Antibody Fv design against a Bacillus DUF3219 family protein

The site on this Bacillus DUF3219 family protein posed a mixed chemical problem: basic, acidic and hydrophobic side chains lay close together, and an antibody had to accommodate them all. Nothing was assayed, so every structure and every effect on binding below is a model's prediction.

Target sequence: MELLELNGVRLKMYDCKESAGKNGRVISFILKVTSETYHDIAVLLYEKTFEIKVPKRGLDFRGKITNYYTSVTNLYNKDETGDFFVEMTEI

Starting Fv: VH: QVQLQQSGAELMKPGASVKISCKATGYNARDSEYAWVKQRPGHGLEWIGEIFADDNEVNYNEKFKGKATFTADTSSNTAYMQLSSLTSEDSAVYYCARYNDVLLIMPYWGQGTTLTVSS VL: DIQMTQTTSSLSASLGDRVTISCRASQDRSRNQNWYQQKPDGTVKLLIYYKDRLYSGVPSRFSGSGSGTDYSLTISNLEQEDIATYFCQQDSGYRATFGGGTKLEIK

Modelled complex:
């Protein structure tokens, strides 16, 4: 797992992958949520643009979401986790 | 809810080392991320650093590099902070805190451990 | 390092009052700003996270706000249990910092 900052929000991410896209950097990652954290993450990911920082990789760029989906089976139980799969592309 | 129980108060001599423990119990055991905070008498809170036990990643406030060492035992849900080469400047209350899952905020705090270093 | 400054070190108010505690960051924190309560017995609780979000279980009389580098914690309808020291905090990268604290006393 690695530290991610989106618009100043400090997050724990998994499976971070970097690639090059048409207009710049592409980054994809997983955010793992519970019923306690799901709303905060969903609201954050609804923003139009992001200041993206990944300190361990020296990444600091502006981007937008180009792919987003969830793998949520059941968050009614407190122990359950869901995944937000997110791809962001440099603007 | 996660509850954090810290080891008891310590009275130490200058030059010694001490190890403070922080045991997590309760519902949310999936996270293994802890922060450590120092509070000197009559002073505010000072962040010492953090440990991400799943990846064995540690981040220290530069001021505490060489002073503090973090370890964790995920099988017992216990984090540790060792303070070395103690001086009177290390006399303080030390807190552990646990992060809340994907959100790296600190809702869960231990009761604090008082360390007194005197000659 | 980003400095968090609470210029008011202590504050007295009456039960039922509305109290505002201020904090200034050395640079804009956007949403990366939190408030903690430390009771006289040393117990620490998170009150407000991401500038203005109320943590689960915290009474609704607490609220947070901020603009630019200026942040505030407001307590409406002050109660006896609100006797505590209040700390603002920011977290960025690998370095968190706290304000010096504001001690709240009831007249």
């Amino acid at each position: 797992m690695e530290l991610l900052e989106l618009n100043g929000v400090r997050l724990k991410m998994y499976d971070c992958k970097e690639s090059a896209g048409k207009n710049g950097r592409v980054i994809s990652f997983i955010l793992k949520v519970t019923s306690e954290t799901y709303h905060d993450i969903a609201v954050l990911l609804y923003e139009k643009t992001f200041e993206i920082k990944v300190p361990k990789r020296g990444l600091d760029f502006r981007g937008k979401i180009t792919n987003y989906y969830t793998s949520v089976t059941n968050l009614y139980n407190k122990d359950e986790t869901g995944d937000f799969f997110v791809e962001m592309t440099e603007i | 809810q996660v509850q954090l129980q810290q080891s008891g108060a310590e009275l130490m001599k200058p030059g010694a080392s001490v190890k403070i423990s922080c045991k997590a119990t309760g519902y949310n055991a999936r996270d293994s991320e802890y922060a450590w905070v120092k509070q000197r008498p009559g002073h505010g809170l000072e962040w010492i650093g953090e440990i991400f036990a799943d990846d064995n990643e540690v981040n220290y406030n530069e001021k505490f590099k060489g002073k503090a060492t973090f370890t964790a035992d995920t099988s017992s849900n216990t984090a540790y902070m060792q303070l070395s080469s103690l001086t009177s400047e290390d006399s303080a209350v030390y807190y552990c805190a646990r992060y809340n899952d994907v959100l790296l905020i600190m809702p869960y705090w231990g009761q604090g451990t008082t360390l007194t270093v005197s000659s | 390092d980003i400095q968090m400054t609470q210029t008011t070190s202590s504050l007295s108010a009456s039960l039922g009052d509305r109290v505002t505690i201020s904090c200034r960051a050395s640079q804009d924190r956007s949403r990366n700003q939190n408030w903690y309560q430390q009771k006289p017995d040393g117990t620490v609780k998170l009150l407000i996270y991401y500038k203005d979000r109320l943590y689960s279980g915290v009474p609704s009389r607490f609220s947070g706000s901020g603009s630019g580098t200026d942040y505030s914690l407001t307590i409406s309808n002050l109660e006896q249990e609100d006797i505590a020291t209040y700390f603002c905090q920011q977290d960025s990268g690998y370095r968190a910092t706290f304000g010096g604290g504001t001690k709240l006393e009831i007249k």

Numbering runs sequentially along each chain, not by an antibody scheme. Binder residues are marked VH or VL, and unmarked residues belong to the target. In the starting Fv, the first incumbent, acidic side chains paired with Arg10, Lys12 and Lys56, VL Arg53 paired with Asp40, and CDR-H3 lay along the strand from Arg10 to Lys12.

Note re VL p.Ser30Gly, p.Tyr50Arg and p.Gly93Leu: predicted affinity stayed about the same, and the incumbent remained. VL Leu93 traded backbone hydrogen bonds to Glu5 and Arg10 for packing on Leu3 through Glu5, Lys53 and Pro55. VL Arg50 lay against Asp40 instead of Val9, and VL Gly30 gave up a faint touch on Asn7. Gains and losses may have cancelled.

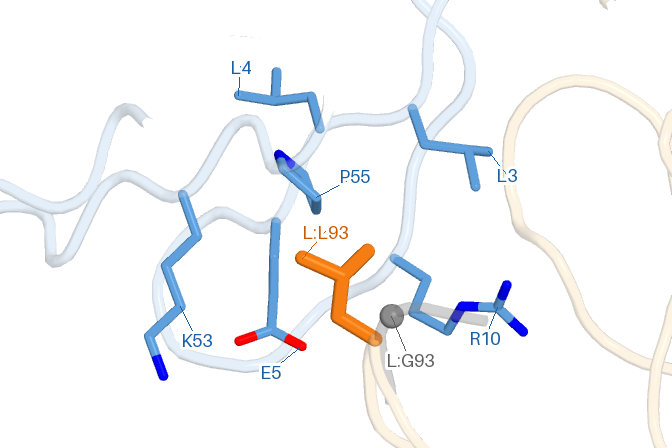
VL p.Gly93Leu near Leu3, Glu5, Arg10 and Pro55, with the old side chain gray, the new one orange and target residues blue. These views use one predicted model apiece and draw its polar contacts as dashes; only those that persist from model to model count as bonds in the text.

VH p.Asp54Glu and VL p.Gly93Asn, when placed in the incumbent, shifted predicted binding favorably and were carried forward. VH Asp54 in CDR-H2 had lacked a steady partner, whereas glutamate, one methylene longer, packed and hydrogen-bonded with Tyr14. VL Asn93 in CDR-L3 packed on Leu3, Arg10 and Pro55 while still hydrogen-bonding to Arg10. Either mutation could have supplied the gain.

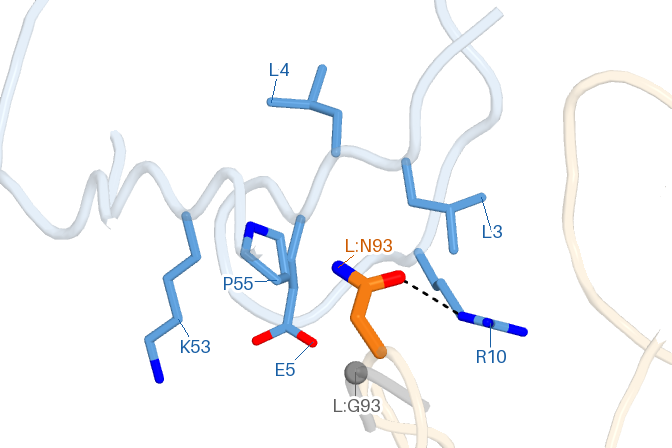
VL p.Gly93Asn near Leu3, Glu5, Arg10 and Pro55.

It seemed from the model that the VH p.Leu103Ser and p.Leu104Val variant bound far less strongly than the incumbent. VH Leu103 had covered Thr37, Asp40 and Ile41, and VH Leu104 had packed on Arg10 and Leu11 while pairing backbones with Arg10. The variant could not be placed reliably, perhaps because the smaller side chains left CDR-H3 too little hydrophobic surface.

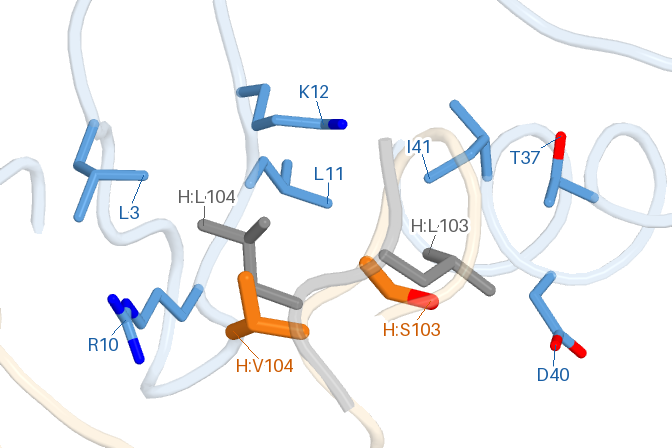
VH p.Leu103Ser and p.Leu104Val near Arg10, Leu11, Thr37, Asp40 and Ile41.

Our calculations indicated that VH p.Arg30Thr and p.Tyr108Trp with VL p.Arg29Ser disfavored complex formation. VH Arg30 had rested on Thr81, while VH Tyr108 and VL Arg29 had only grazed the target. None of the replacements found a lasting partner, and VH Tyr27 left Lys78. Small losses at the rim may have added up.

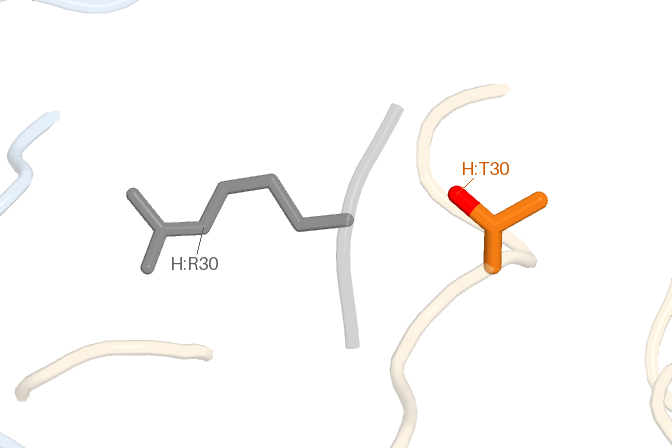
VH p.Arg30Thr, with the old binder laid onto the new pose and no target residue near enough to draw.

Modeling suggested that, upon VH p.Asn100Asp and VL p.Asp91Ser, the binder lost much of its affinity, and no dependable pose emerged. VL Asp91 had formed a salt bridge with Arg10, which neutral serine could not replace. VH Asn100 had brushed Glu36 and Thr37, so aspartate there may also have set acid against acid.

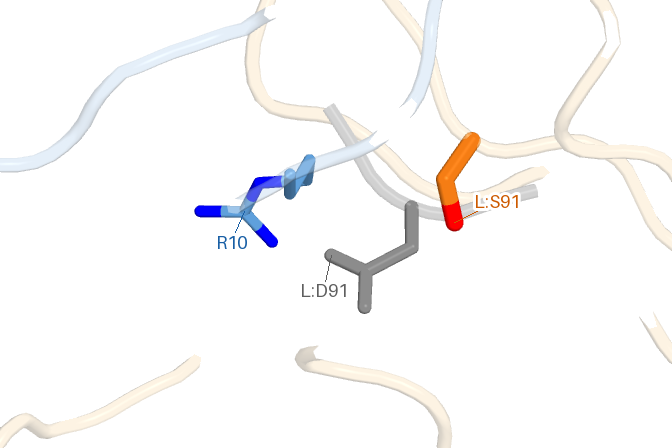
VL p.Asp91Ser near Arg10.

Note re VH p.Asp101Tyr and VL p.Arg53Lys: predicted affinity weakened. VH Tyr101 exchanged a salt bridge with Lys12 for packing on Lys32, Thr34 and Thr81. VL Lys53 kept its charge but scarcely reached Asp40, possibly for want of arginine's longer, forked end. VL Tyr49 also stopped packing on Asp40, and VH Val102 left Leu31.

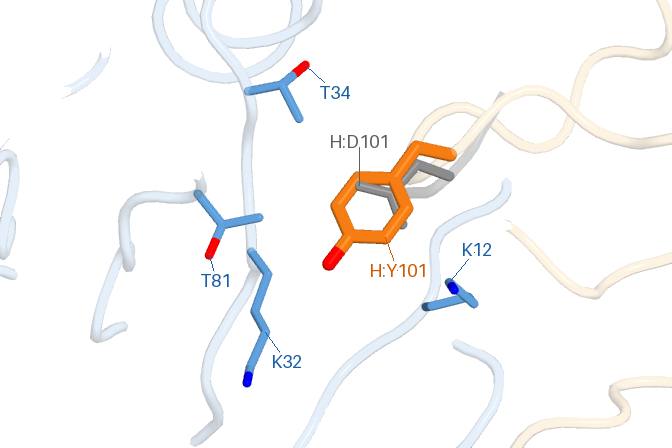
VH p.Asp101Tyr near Lys12, Lys32, Thr34 and Thr81.

VH p.Asp101Ser and p.Leu103Asp with VL p.Ser92Pro, when placed in the incumbent, shifted predicted binding sharply for the worse. VH Asp103 put a carboxylate beside Asp40 where leucine had packed, a likely source of repulsion. VH Ser101 held Lys12 by a backbone hydrogen bond instead of a salt bridge, and VL Pro92 lost marginal contact with Glu5 and Arg10.

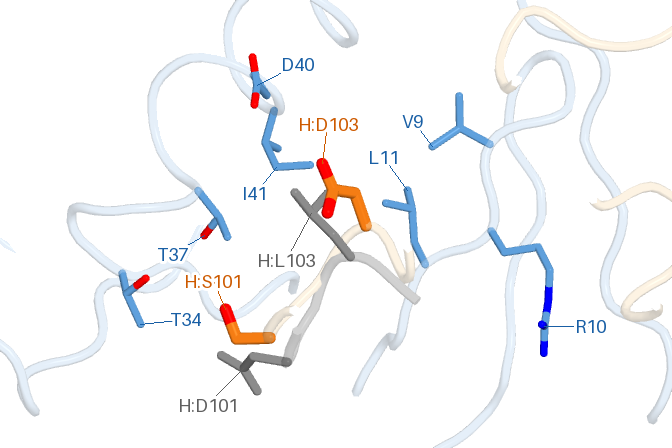
VH p.Leu103Asp and p.Asp101Ser near Arg10, Thr37, Asp40 and Ile41.

It seemed from the model that the VH p.Glu50Trp, p.Phe52Gly and p.Glu57Asp variant bound less strongly than the incumbent. All three positions lost their partners: VH Glu50 had paired with Arg10, VH Phe52 had covered Met1 and Leu3, and VH Glu57 had paired with Lys56, for which aspartate was probably too short. VH Glu54 also left Tyr14.

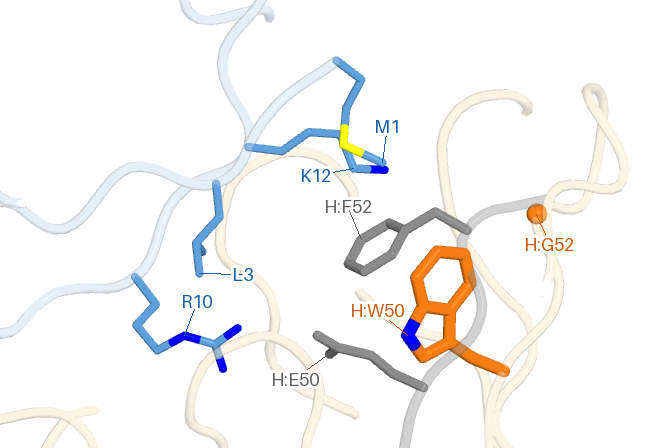
VH p.Phe52Gly and p.Glu50Trp near Met1, Leu3, Arg10 and Lys12.

Our calculations indicated that VL p.Arg31Phe and p.Asp91Tyr disfavored complex formation. VL Phe31 packed on Val9, which arginine had only skimmed, but VL Tyr91 merely lay against Arg10 where aspartate had paired with its charge. Together with the serine variant, this suggested that VL position 91 needed an acid, although neither mutation was tested alone.

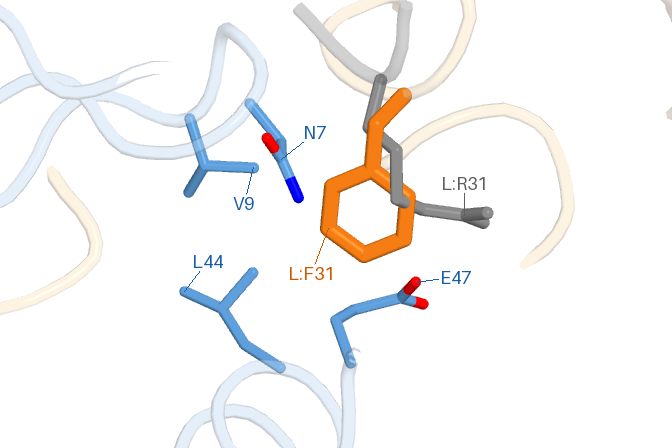
VL p.Arg31Phe near Asn7, Val9, Leu44 and Glu47.

Modeling suggested that, upon VH p.Glu54Phe and VL p.Ser30Arg, the binder lost affinity. VH Phe54 gave up the hydrogen bond and packing with Tyr14 and settled on Met1, which VH Phe52 vacated, so the new ring apparently just took over an existing contact. VL Arg30 lost serine's hydrogen bond to the Asn7 backbone.

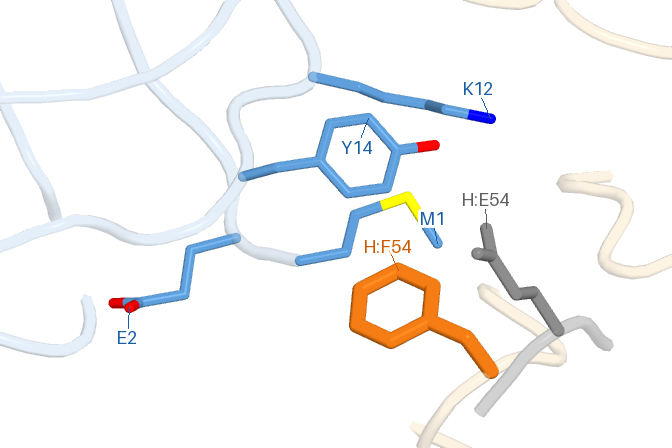
VH p.Glu54Phe near Met1, Lys12 and Tyr14.

Note re VH p.Tyr99Leu with VL p.Ser30Arg and p.Tyr94Phe: predicted affinity improved, and this design became the incumbent. VL Tyr94 had packed on Leu3 and Pro55. Phenylalanine, with no hydroxyl to accommodate, also reached Leu4, Glu5 and Arg10. VL Arg30 packed on Asn7 in place of serine's hydrogen bond, and VH Leu99 surrendered a hydrogen bond to Arg10. VH Val102 gained Val33 but lost its backbone pairing with Lys12. The ring's broader packing was a plausible, unisolated cause.

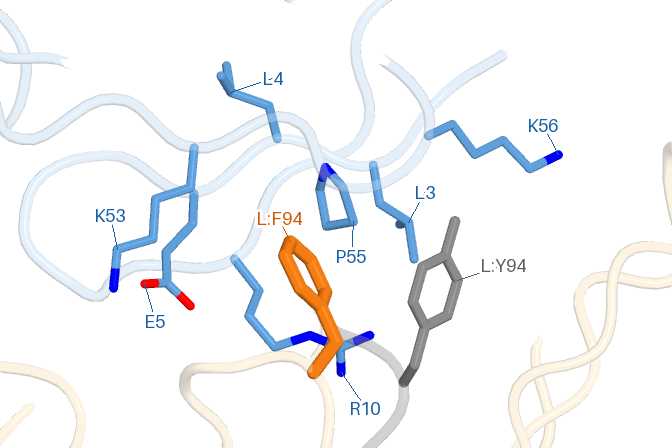
VL p.Tyr94Phe near Leu3, Leu4, Glu5, Arg10 and Pro55.

VH p.Val102Leu, when placed in the incumbent, shifted predicted binding favorably and was kept. Valine had touched Val33, Thr37 and Ile41. Leucine left Thr37, packed among Leu11, Leu31, Val33 and Ile41, and restored the backbone hydrogen bond with Lys12. This lone mutation earned the credit, probably because the longer aliphatic side chain filled the hydrophobic patch better.

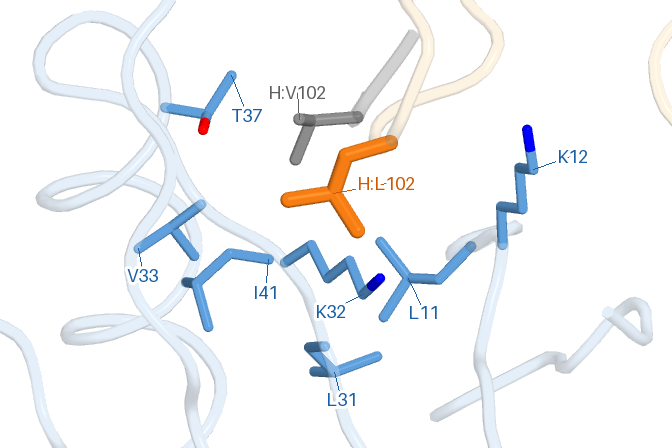
VH p.Val102Leu near Leu11, Lys12, Leu31, Val33 and Ile41.

It seemed from the model that the variant with VH p.Leu102Tyr and VL p.Tyr50Ile and p.Phe94Tyr bound about as strongly as the incumbent, which stayed. VH Tyr102 kept Lys12 and Val33 but left Leu11, Leu31 and Ile41 for Tyr14, Lys32, Thr34 and Thr81. VL Ile50 kept Val9 but not Asp40. VL Tyr94 packed less widely but hydrogen-bonded to the Leu3 backbone. The new contacts may have offset the lost ones.

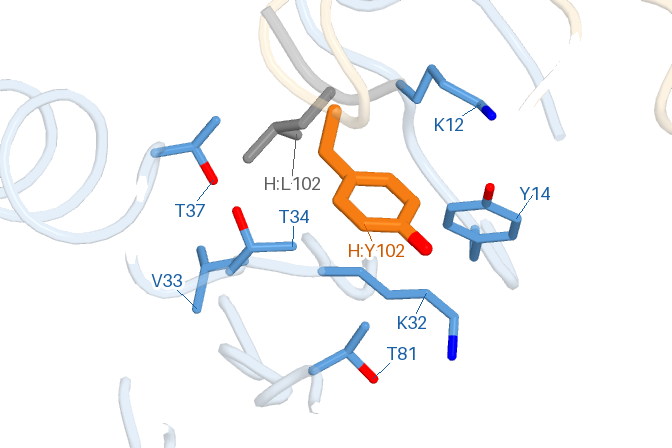
VH p.Leu102Tyr near Lys12, Tyr14, Lys32, Val33, Thr34 and Thr81.

Our calculations indicated that VH p.Arg30Ala, p.Leu103Gly and p.Leu104Gln strongly disfavored complex formation. VH Gly103 and VH Gln104 hydrogen-bonded to Arg10, but the leucines' packing on Thr37, Arg10 and Leu11 vanished, and VH Leu102 came off Leu11. VH Ala30 lost only glancing contacts. Polar bonds apparently could not replace the hydrophobic cover.

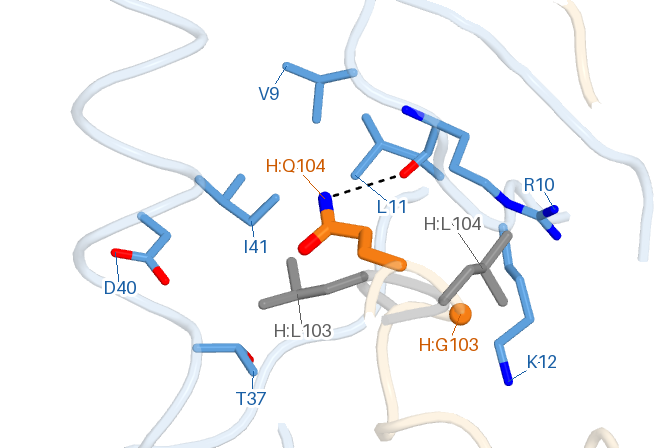
VH p.Leu104Gln and p.Leu103Gly near Arg10, Leu11, Thr37 and Ile41.

Modeling suggested that, upon VH p.Asp101Asn, the binder retained its affinity, and the incumbent stood. The salt bridge with Lys12 dwindled to a light touch. It may have been dispensable because VH Glu33 and VH Glu54 also paired with that lysine, which cautioned against blaming the earlier losses with tyrosine and serine here on charge alone.

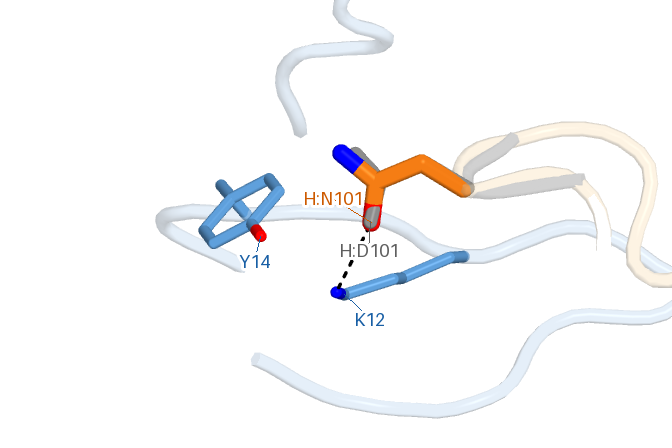
VH p.Asp101Asn near Lys12 and Tyr14.

The best design carried VH p.Asp54Glu, p.Tyr99Leu and p.Val102Leu with VL p.Ser30Arg, p.Gly93Asn and p.Tyr94Phe. It was predicted to bind far better than the starting Fv, through a confidently modeled interface.

Final Fv: VH: QVQLQQSGAELMKPGASVKISCKATGYNARDSEYAWVKQRPGHGLEWIGEIFAEDNEVNYNEKFKGKATFTADTSSNTAYMQLSSLTSEDSAVYYCARLNDLLLIMPYWGQGTTLTVSS VL: DIQMTQTTSSLSASLGDRVTISCRASQDRRRNQNWYQQKPDGTVKLLIYYKDRLYSGVPSRFSGSGSGTDYSLTISNLEQEDIATYFCQQDSNFRATFGGGTKLEIK

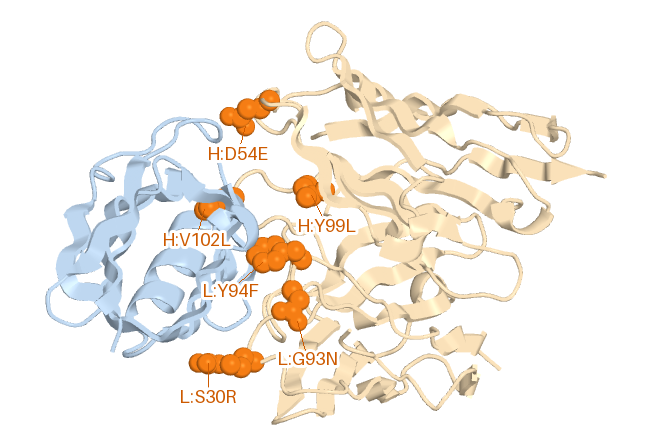
The final complex, with the target pale blue, the binder pale orange and side chains that differ from the start as orange spheres.

Overall, the predictions favored a hydrophobic CDR-H3 surrounded by matched charges. Leucine at VH 102, facing Leu11, Leu31, Val33 and Ile41, was the only gain traced to a single mutation. The remaining preferences were inferred from combined changes: leucines at VH 103 and 104, acids at VL 91 and VH 50 for Arg10, glutamates at VH 54 for Lys12 and Tyr14 and at VH 57 for Lys56, and arginine at VL 53 for Asp40. Aromatic rings suited VH 52 and VL 94 beside Leu3, and a small polar side chain suited VL 93. The charge at VH 101 appeared optional. The predictions argued against shrinking the CDR-H3 leucines or making them polar, placing an acid next to Asp40, and removing the carboxylates that held Arg10.